Mutations in a nanobody designed against a DUF1255 family protein

The target is a DUF1255 family protein from Bacteroidota.

Target sequence: MFKLRRYHGDRVQSLTYEQNGEAASVGIMSPGEYEFGAMEKETTTVCSGEIAVKVGNETEWKTYKKGETFVVPSHTNFKMKVTGMSTYFCKYGE

Starting nanobody (VHH), numbered sequentially along the chain: EVQLVESGGGLVQPGRSLTLSCAASGFTFSNSKSGWYRQAPGKQRELVAAIQDEDLFYIDSVRGRFTISRDNAKNSIYLQMNSLRPEDTALYYCARRGPRGPTATARIYWGQGTQVTVSS

Co-folded model of the target and the binder:
């Protein structure tokens, strides 16, 4: 079974599921700037478009393109900024 | 202003119980992912228990002894800690992620922590 998660006035939506005991999600982001919190470590791969990311107290945006992966440590807030529609795949945990 | 206020910590003997409470104000969290972290001296902060919707998570060392619960009417989460051991000694933090919805921010909000000390 998968669950629909809706964030930021539906500008970010994801389908979250578990397979073989591992949690994952796929998501889509409309243009905008968003703040999220990682309760567990998150490993995110950009599937289409580009996502700029600032993790924790970082002051510089790092941009990730299709096929590139970024990690957010557990218990860490982060920001994402996109200028076009972008999609991602995220795995949770170690 | 969003505030999370923990309470219920203290000094107890091994084998005793404590109930931690976390009351939220400034924001209604509902069924959003929420949890308890702890940080023992010299160790990294670790997630101990979490609740999201109806799903519960516990680390192995507390499974069967600790119970997380949520009371949406009181905008609160709780941690019932039974059969406490010296290794449970830590500063316990409430964490709640912003609720899902059209105006919500999905960042983590933290409390200041409540100390739990288990010793003879």
């Amino acid at each position: 079974m998968f669950k629909l998660r809706r964030y930021h006035g539906d500008r970010v939506q994801s389908l979250t599921y578990e397979q073989n005991g591992e949690a994952a999600s796929v998501g889509i982001m409309s243009p905008g700037e968003y703040e999220f919190g990682a309760m567990e470590k998150e490993t995110t791969t950009v599937c289409s478009g580009e996502i700029a990311v600032k993790v924790g107290n970082e002051t510089e945006w790092k941009t990730y393109k299709k096929g590139e992966t970024f990690v957010v440590p557990s218990h860490t807030n982060f920001k994402m900024k996109v200028t076009g529609m972008s999609t991602y795949f995220c795995k949770y945990g170690e | 202003e969003v505030q999370l206020v923990e309470s219920g910590g203290g000094l107890v003997q091994p084998g005793r119980s404590l109930t931690l409470s976390c009351a939220a104000s400034g924001f209604t969290f509902s069924n959003s992912k929420s949890g308890w972290y702890r940080q023992a001296p010299g160790k990294q902060r670790e997630l101990v228990a979490a609740i999201q919707d109806e799903d519960l998570f516990y680390i192995d060392s507390v499974r069967g002894r600790f119970t997380i619960s949520r009371d949406n009417a009181k905008n609160s989460i709780y941690l019932q800690m039974n059969s406490l051991r010296p290794e449970d000694t830590a500063l316990y933090y409430c964490a709640r992620r912003g609720p899902r919805g059209p105006t919500a921010t999905a960042r983590i909000y933290w409390g200041q922590g409540t100390q739990v000390t288990v010793s003879s």

All structures and binding effects described here are computational predictions that only experiments could confirm.

In round 1, the CDR2 mutation Q52R leaves predicted binding essentially unchanged. Binder Q52 rests against target R5, whereas the arginine gives up that contact and only grazes target E40. Binder R100 also gains a contact with target Y7. The new side chain may avoid charge repulsion by staying clear of R5. The starting design remains the running best.

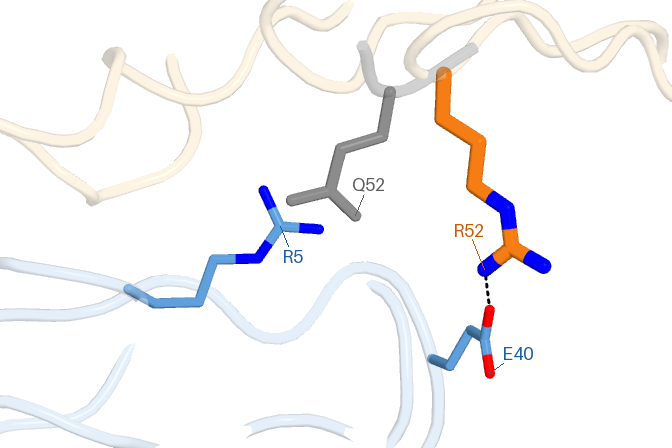
Q52R near target R5 and E40, with the old side chain in gray, the new one in orange and target residues in blue. Dashes in these pictures mark polar contacts in a single prediction; the text goes by what most predictions agree on, which may be fewer bonds.

Round 2 tests G35L+Q52R, which is predicted to bind much more weakly. Binder G35, in CDR1, lies just within reach of target M39, and the variant cannot be placed reliably on the target. Since Q52R alone is neutral, the leucine is the likely cause, perhaps because there is little room for a side chain there. Neither mutation is kept.

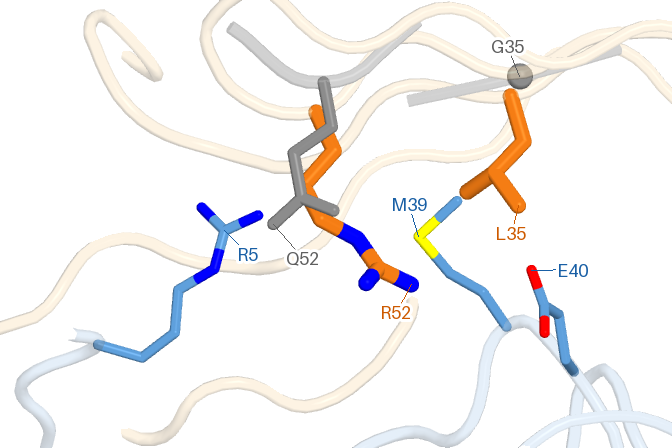
G35L+Q52R with target R5, M39 and E40.

In round 3, the CDR3 mutation I108Q greatly weakens predicted binding and is discarded. Binder I108 nestles against target G37, A38, M39 and H75, while its backbone hydrogen-bonds to target N77. The variant has no dependable bound structure, but a polar amide is plausibly a poor substitute for a hydrocarbon side chain in such close packing.

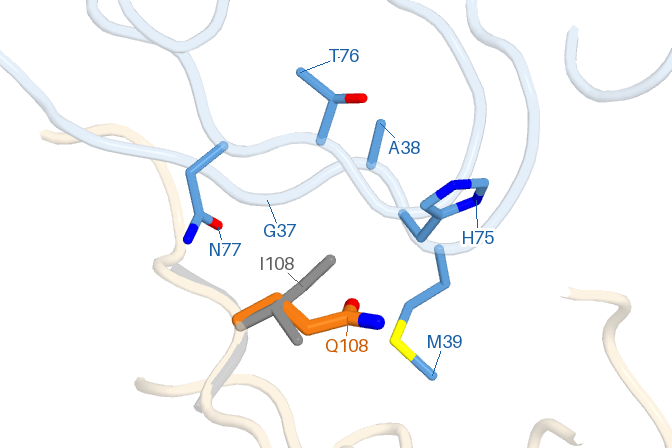
I108Q laid onto the earlier design's pose, with target G37, A38, M39, H75, T76 and N77.

The round 4 variant, Q52Y+P102Y+A106G, is predicted to bind more weakly and is not kept. Binder Y52 stays against target R5 and adds a hydrogen bond to it. Binder Y102 retains the backbone hydrogen bond to target G9 and now leans on that residue, and binder A104 gains a backbone bond to target H8. Binder G106 preserves its backbone bond to target G37 but loses the alanine's packing against target Y7 and F36. Losing that methyl group may outweigh the gains, although the mutations are not tested separately.

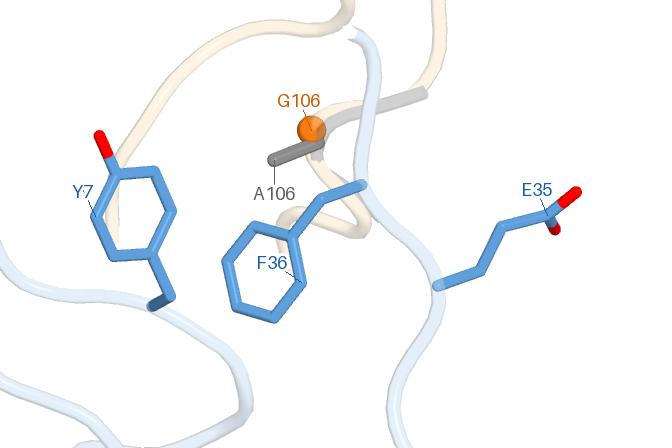
A106G with target Y7, E35 and F36.

With R97L+I108F in round 5, the nanobody is predicted to bind far more weakly. Binder R97, in CDR3, originally makes only glancing contact with target Y7, G37, M39 and E42, and the variant's position on the target is uncertain. Phenylalanine may be too bulky for the isoleucine's site, but removing the arginine could also contribute. Both mutations are dropped.

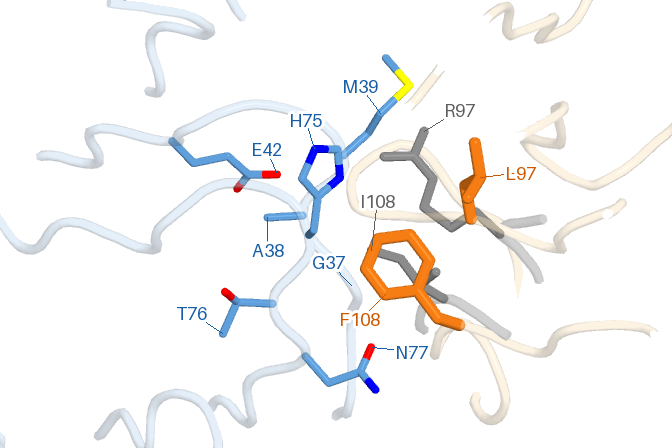
R97L+I108F with target G37, A38, M39, E42, H75, T76 and N77.

Round 6 introduces I108T, and predicted binding is much weaker, so the isoleucine stays. No reliable complex emerges to show what becomes of the packing around target M39 and H75. Threonine is beta-branched like isoleucine but is smaller and carries a hydroxyl, which suggests that branching alone does not satisfy this site.

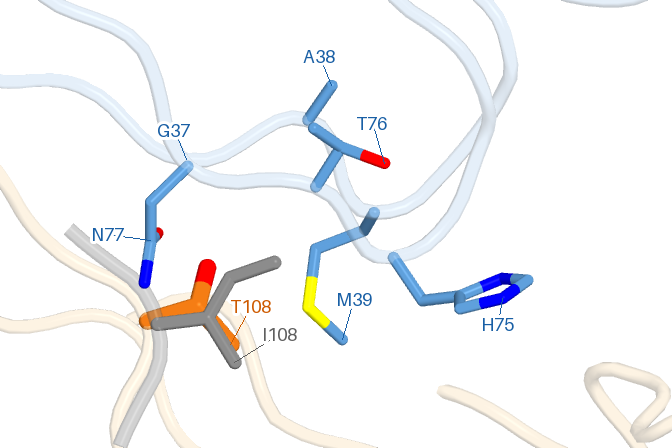
I108T superimposed on the earlier design's pose, with target G37, A38, M39, H75, T76 and N77.

In round 7, I108N is also predicted to bind much more weakly and is rejected. Its contacts cannot be assigned with confidence. Asparagine is fairly close to isoleucine in size, so together with glutamine and threonine it points to a need for a nonpolar side chain against target G37 and M39.

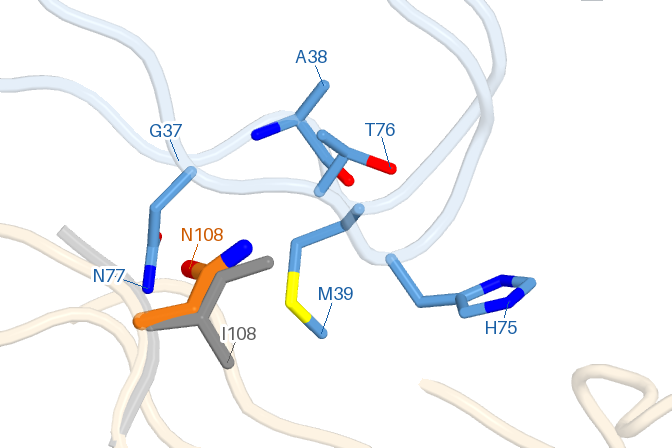
I108N overlaid on the earlier design's pose, with target G37, A38, M39, H75, T76 and N77.

R107H, in round 8, weakens predicted binding. Binder R107 lies along target E35 and N77 and forms a salt bridge with E35. The variant has no well-defined binding mode, but histidine, shorter and mostly uncharged at neutral pH, is unlikely to replace that ion pair. The running best is still the starting design.

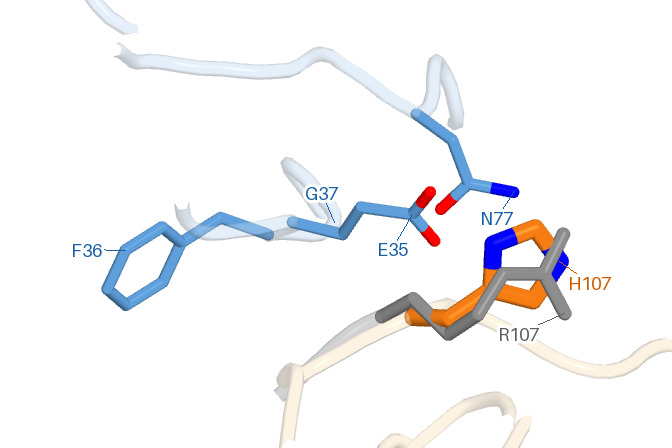
R107H with target E35, F36, G37 and N77.

Round 9 tests Q52D, which is predicted to bind more tightly. Where the glutamine simply rests against target R5, the aspartate forms a salt bridge with it. Binder R100 also gains contact with target Y7, but that happens with the neutral Q52R too, so charge pairing is the likelier explanation. Binder D52 joins D53 and D55 in an acidic stretch of CDR2 facing the basic target residues K3 and R5. This variant becomes the running best.

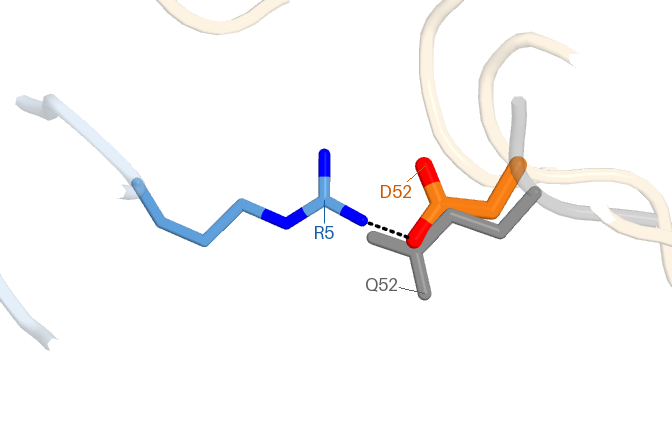
Q52D with target R5.

In round 10, P102S+A104G tightens predicted binding further. Binder P102 has a backbone hydrogen bond to target G9, which the serine keeps while adding one to the backbone of target H8. Binder A104 only brushes H8, whereas the glycine hydrogen-bonds to it through the backbone. Both mutations give the main chain more freedom and may let CDR3 settle against this target loop, though their separate effects are unknown. Both join Q52D in the running best.

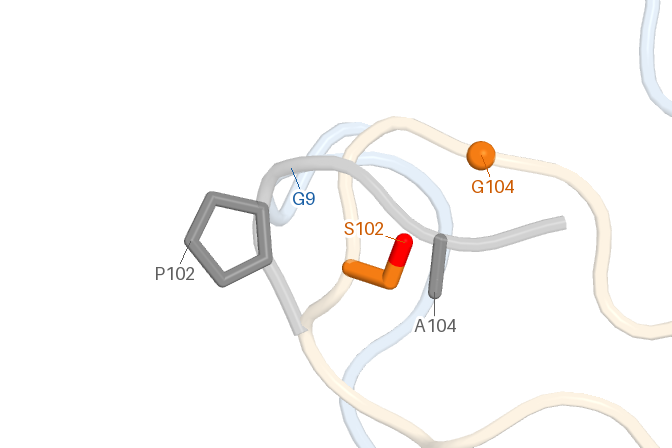
P102S+A104G with target G9.

The round 11 variant, D52Q+T103D+A106G, is predicted to bind much more weakly and is discarded. The salt bridge from binder position 52 to target R5 reverts to simple packing. Binder T103 lightly touches target H8 and G9, while the aspartate finds no steady partner. Binder G106 keeps the backbone bonds to target E35 and G37 but no longer packs against target Y7 and F36, and binder S102 loses its bond to target H8. Several of these losses may add together.

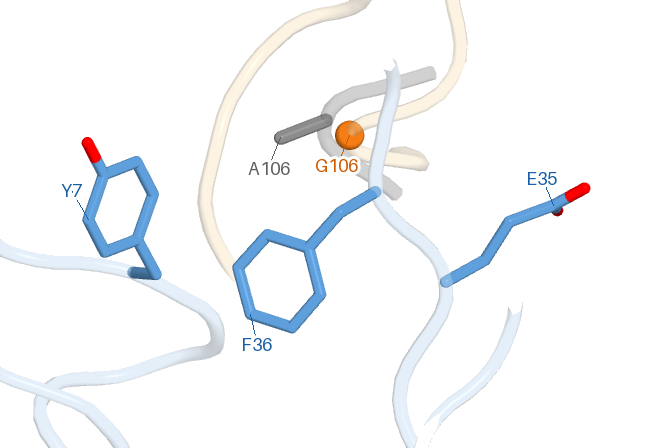
A106G beside target Y7, E35 and F36.

Round 12 combines R100W+G101T, and the nanobody is predicted to bind more weakly. Tryptophan preserves the arginine's packing against target R5 and Y7 and removes a positive charge close to R5, which should be favorable. However, binder G101 has a backbone hydrogen bond to target R6, and the threonine loses it, merely skimming target H8 and G9. Binder D53 also loses its salt bridge to R5. The loop may need glycine at 101, or the tryptophan may be too large. Neither is carried forward.

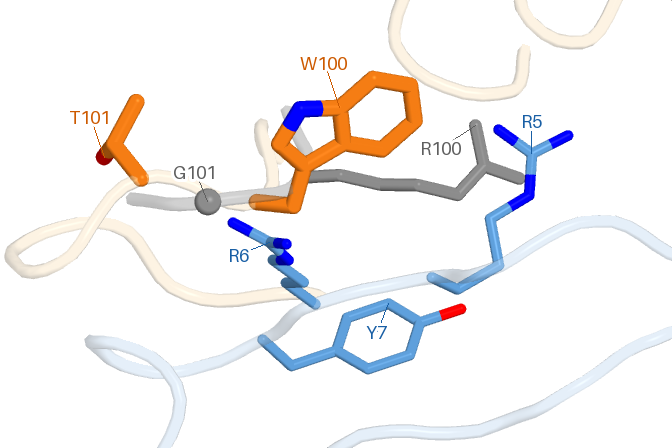
R100W+G101T with target R5, R6 and Y7.

In round 13, the reversion D52Q gives weaker predicted binding, and the aspartate is retained. The salt bridge to target R5 gives way to a marginal contact, supporting the value of a negative charge here. The loss is smaller than in round 11, which suggests that T103D, A106G or both carry an additional cost there.

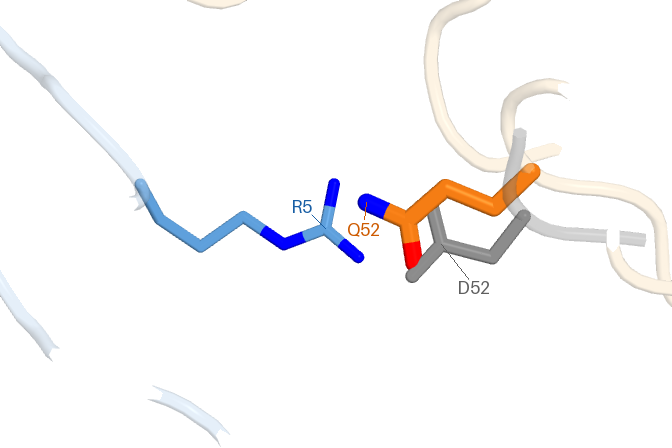
D52Q with target R5.

Round 14 introduces R100Y+G104D+I108V, which is predicted to bind more tightly. Binder Y100 lies against target R5 and Y7 as the arginine does, but without placing a like charge beside R5. Binder D104 loses the glycine's hydrogen bond to target H8 and stays only loosely in contact. Binder V108 gives up packing against target A38 and H75 but still meets target G37 and M39 and keeps the backbone bond to target N77. Binder D53 gains a salt bridge to target K3. Relief of repulsion at position 100 is a plausible source of the gain, though no mutation is isolated. All three enter the running best.

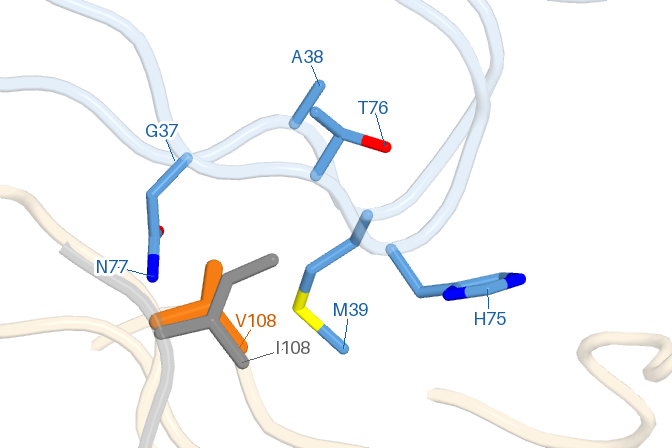
I108V with target G37, A38, M39, H75, T76 and N77.

With D52Q+Y100R in round 15, predicted binding is far weaker, and the running best is unchanged. Binder Q52 touches target R5 without a salt bridge, and binder R100 brings its positive charge back near R5 while packing only against target Y7. The bridge from binder D53 to target K3 also disappears. Removing an attraction and restoring a repulsion at the same target arginine probably accounts for the size of the loss.

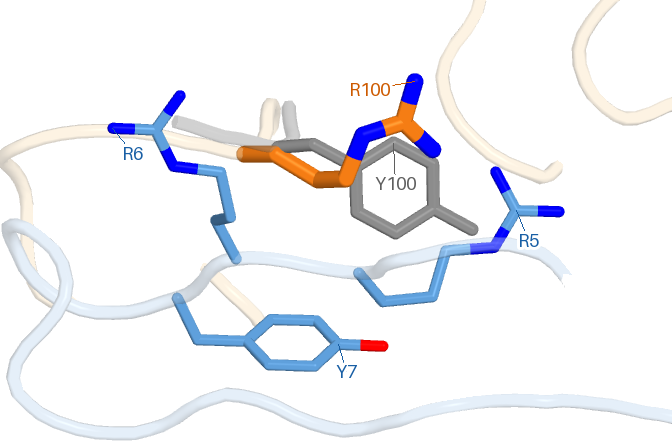
Y100R with target R5, R6 and Y7.

In round 16, Y100R+T105S is predicted to bind much more weakly and is not kept. Binder R100 again sits near the like charge of target R5, and the tyrosine's packing against target R5 and Y7 is gone. Binder position 105 trades faint contacts with target H8 and E35 for faint ones with target R6, Y7 and H8. Elsewhere, binder D53 loses its salt bridge to target K3, and binder G101 and A106 lose backbone bonds to target R6 and E35, respectively. Y100R is shared with round 15 and is the stronger suspect, but T105S may also unsettle the loop.

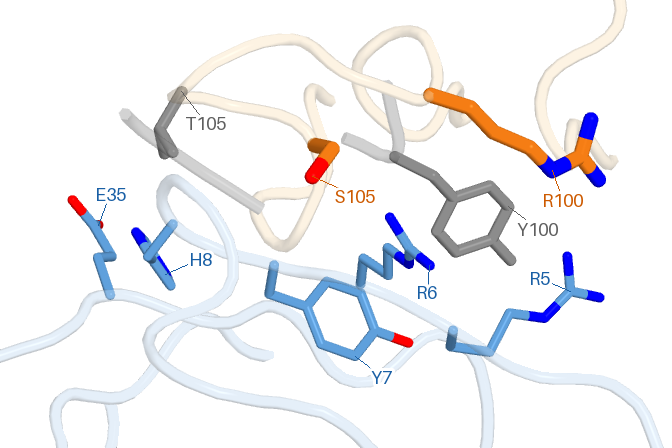
Y100R+T105S with target R5, R6, Y7, H8 and E35.

The best design overall is that of round 14, which carries Q52D+R100Y+P102S+A104D+I108V relative to the start. It is predicted to bind much more tightly than the starting nanobody, and its interface is modelled with confidence.

Final sequence: EVQLVESGGGLVQPGRSLTLSCAASGFTFSNSKSGWYRQAPGKQRELVAAIDDEDLFYIDSVRGRFTISRDNAKNSIYLQMNSLRPEDTALYYCARRGPYGSTDTARVYWGQGTQVTVSS

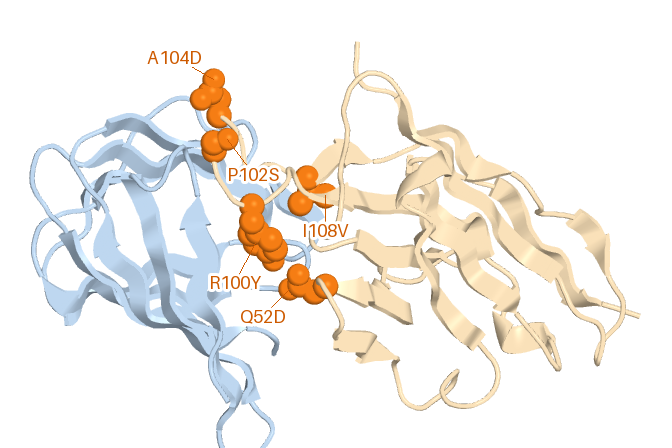
The whole final complex, with the target in pale blue, the binder in pale orange and side chains that differ from the start as orange spheres.

The predictions favor a binder that complements the target's charges. Acidic CDR2 side chains meet the basic strand, with binder D52 on target R5 and binder D53 and D55 on target K3, and an uncharged tyrosine at binder position 100 covers target R5 and Y7. Basic side chains suit the acidic sites, with binder R107 on target E35 and binder K33 on target E40.

CDR3 supplies backbone hydrogen bonds and close packing. The favored residues are glycine at 101, bonded to target R6; alanine at 106, bonded to target E35 and G37 and set against target Y7 and F36; and a nonpolar, beta-branched isoleucine or valine at 108, against target G37 and M39. Binder framework residues Y37, R45 and W110 complete the interface around target H75, although they are never varied.

The predictions argue against polar side chains at binder position 108 and against giving up the salt bridges at 52 and 107. Less directly, since the evidence comes from combined mutations, they also disfavor a positive charge at 100, glycine at 106 and added bulk at 35, 101 or 108.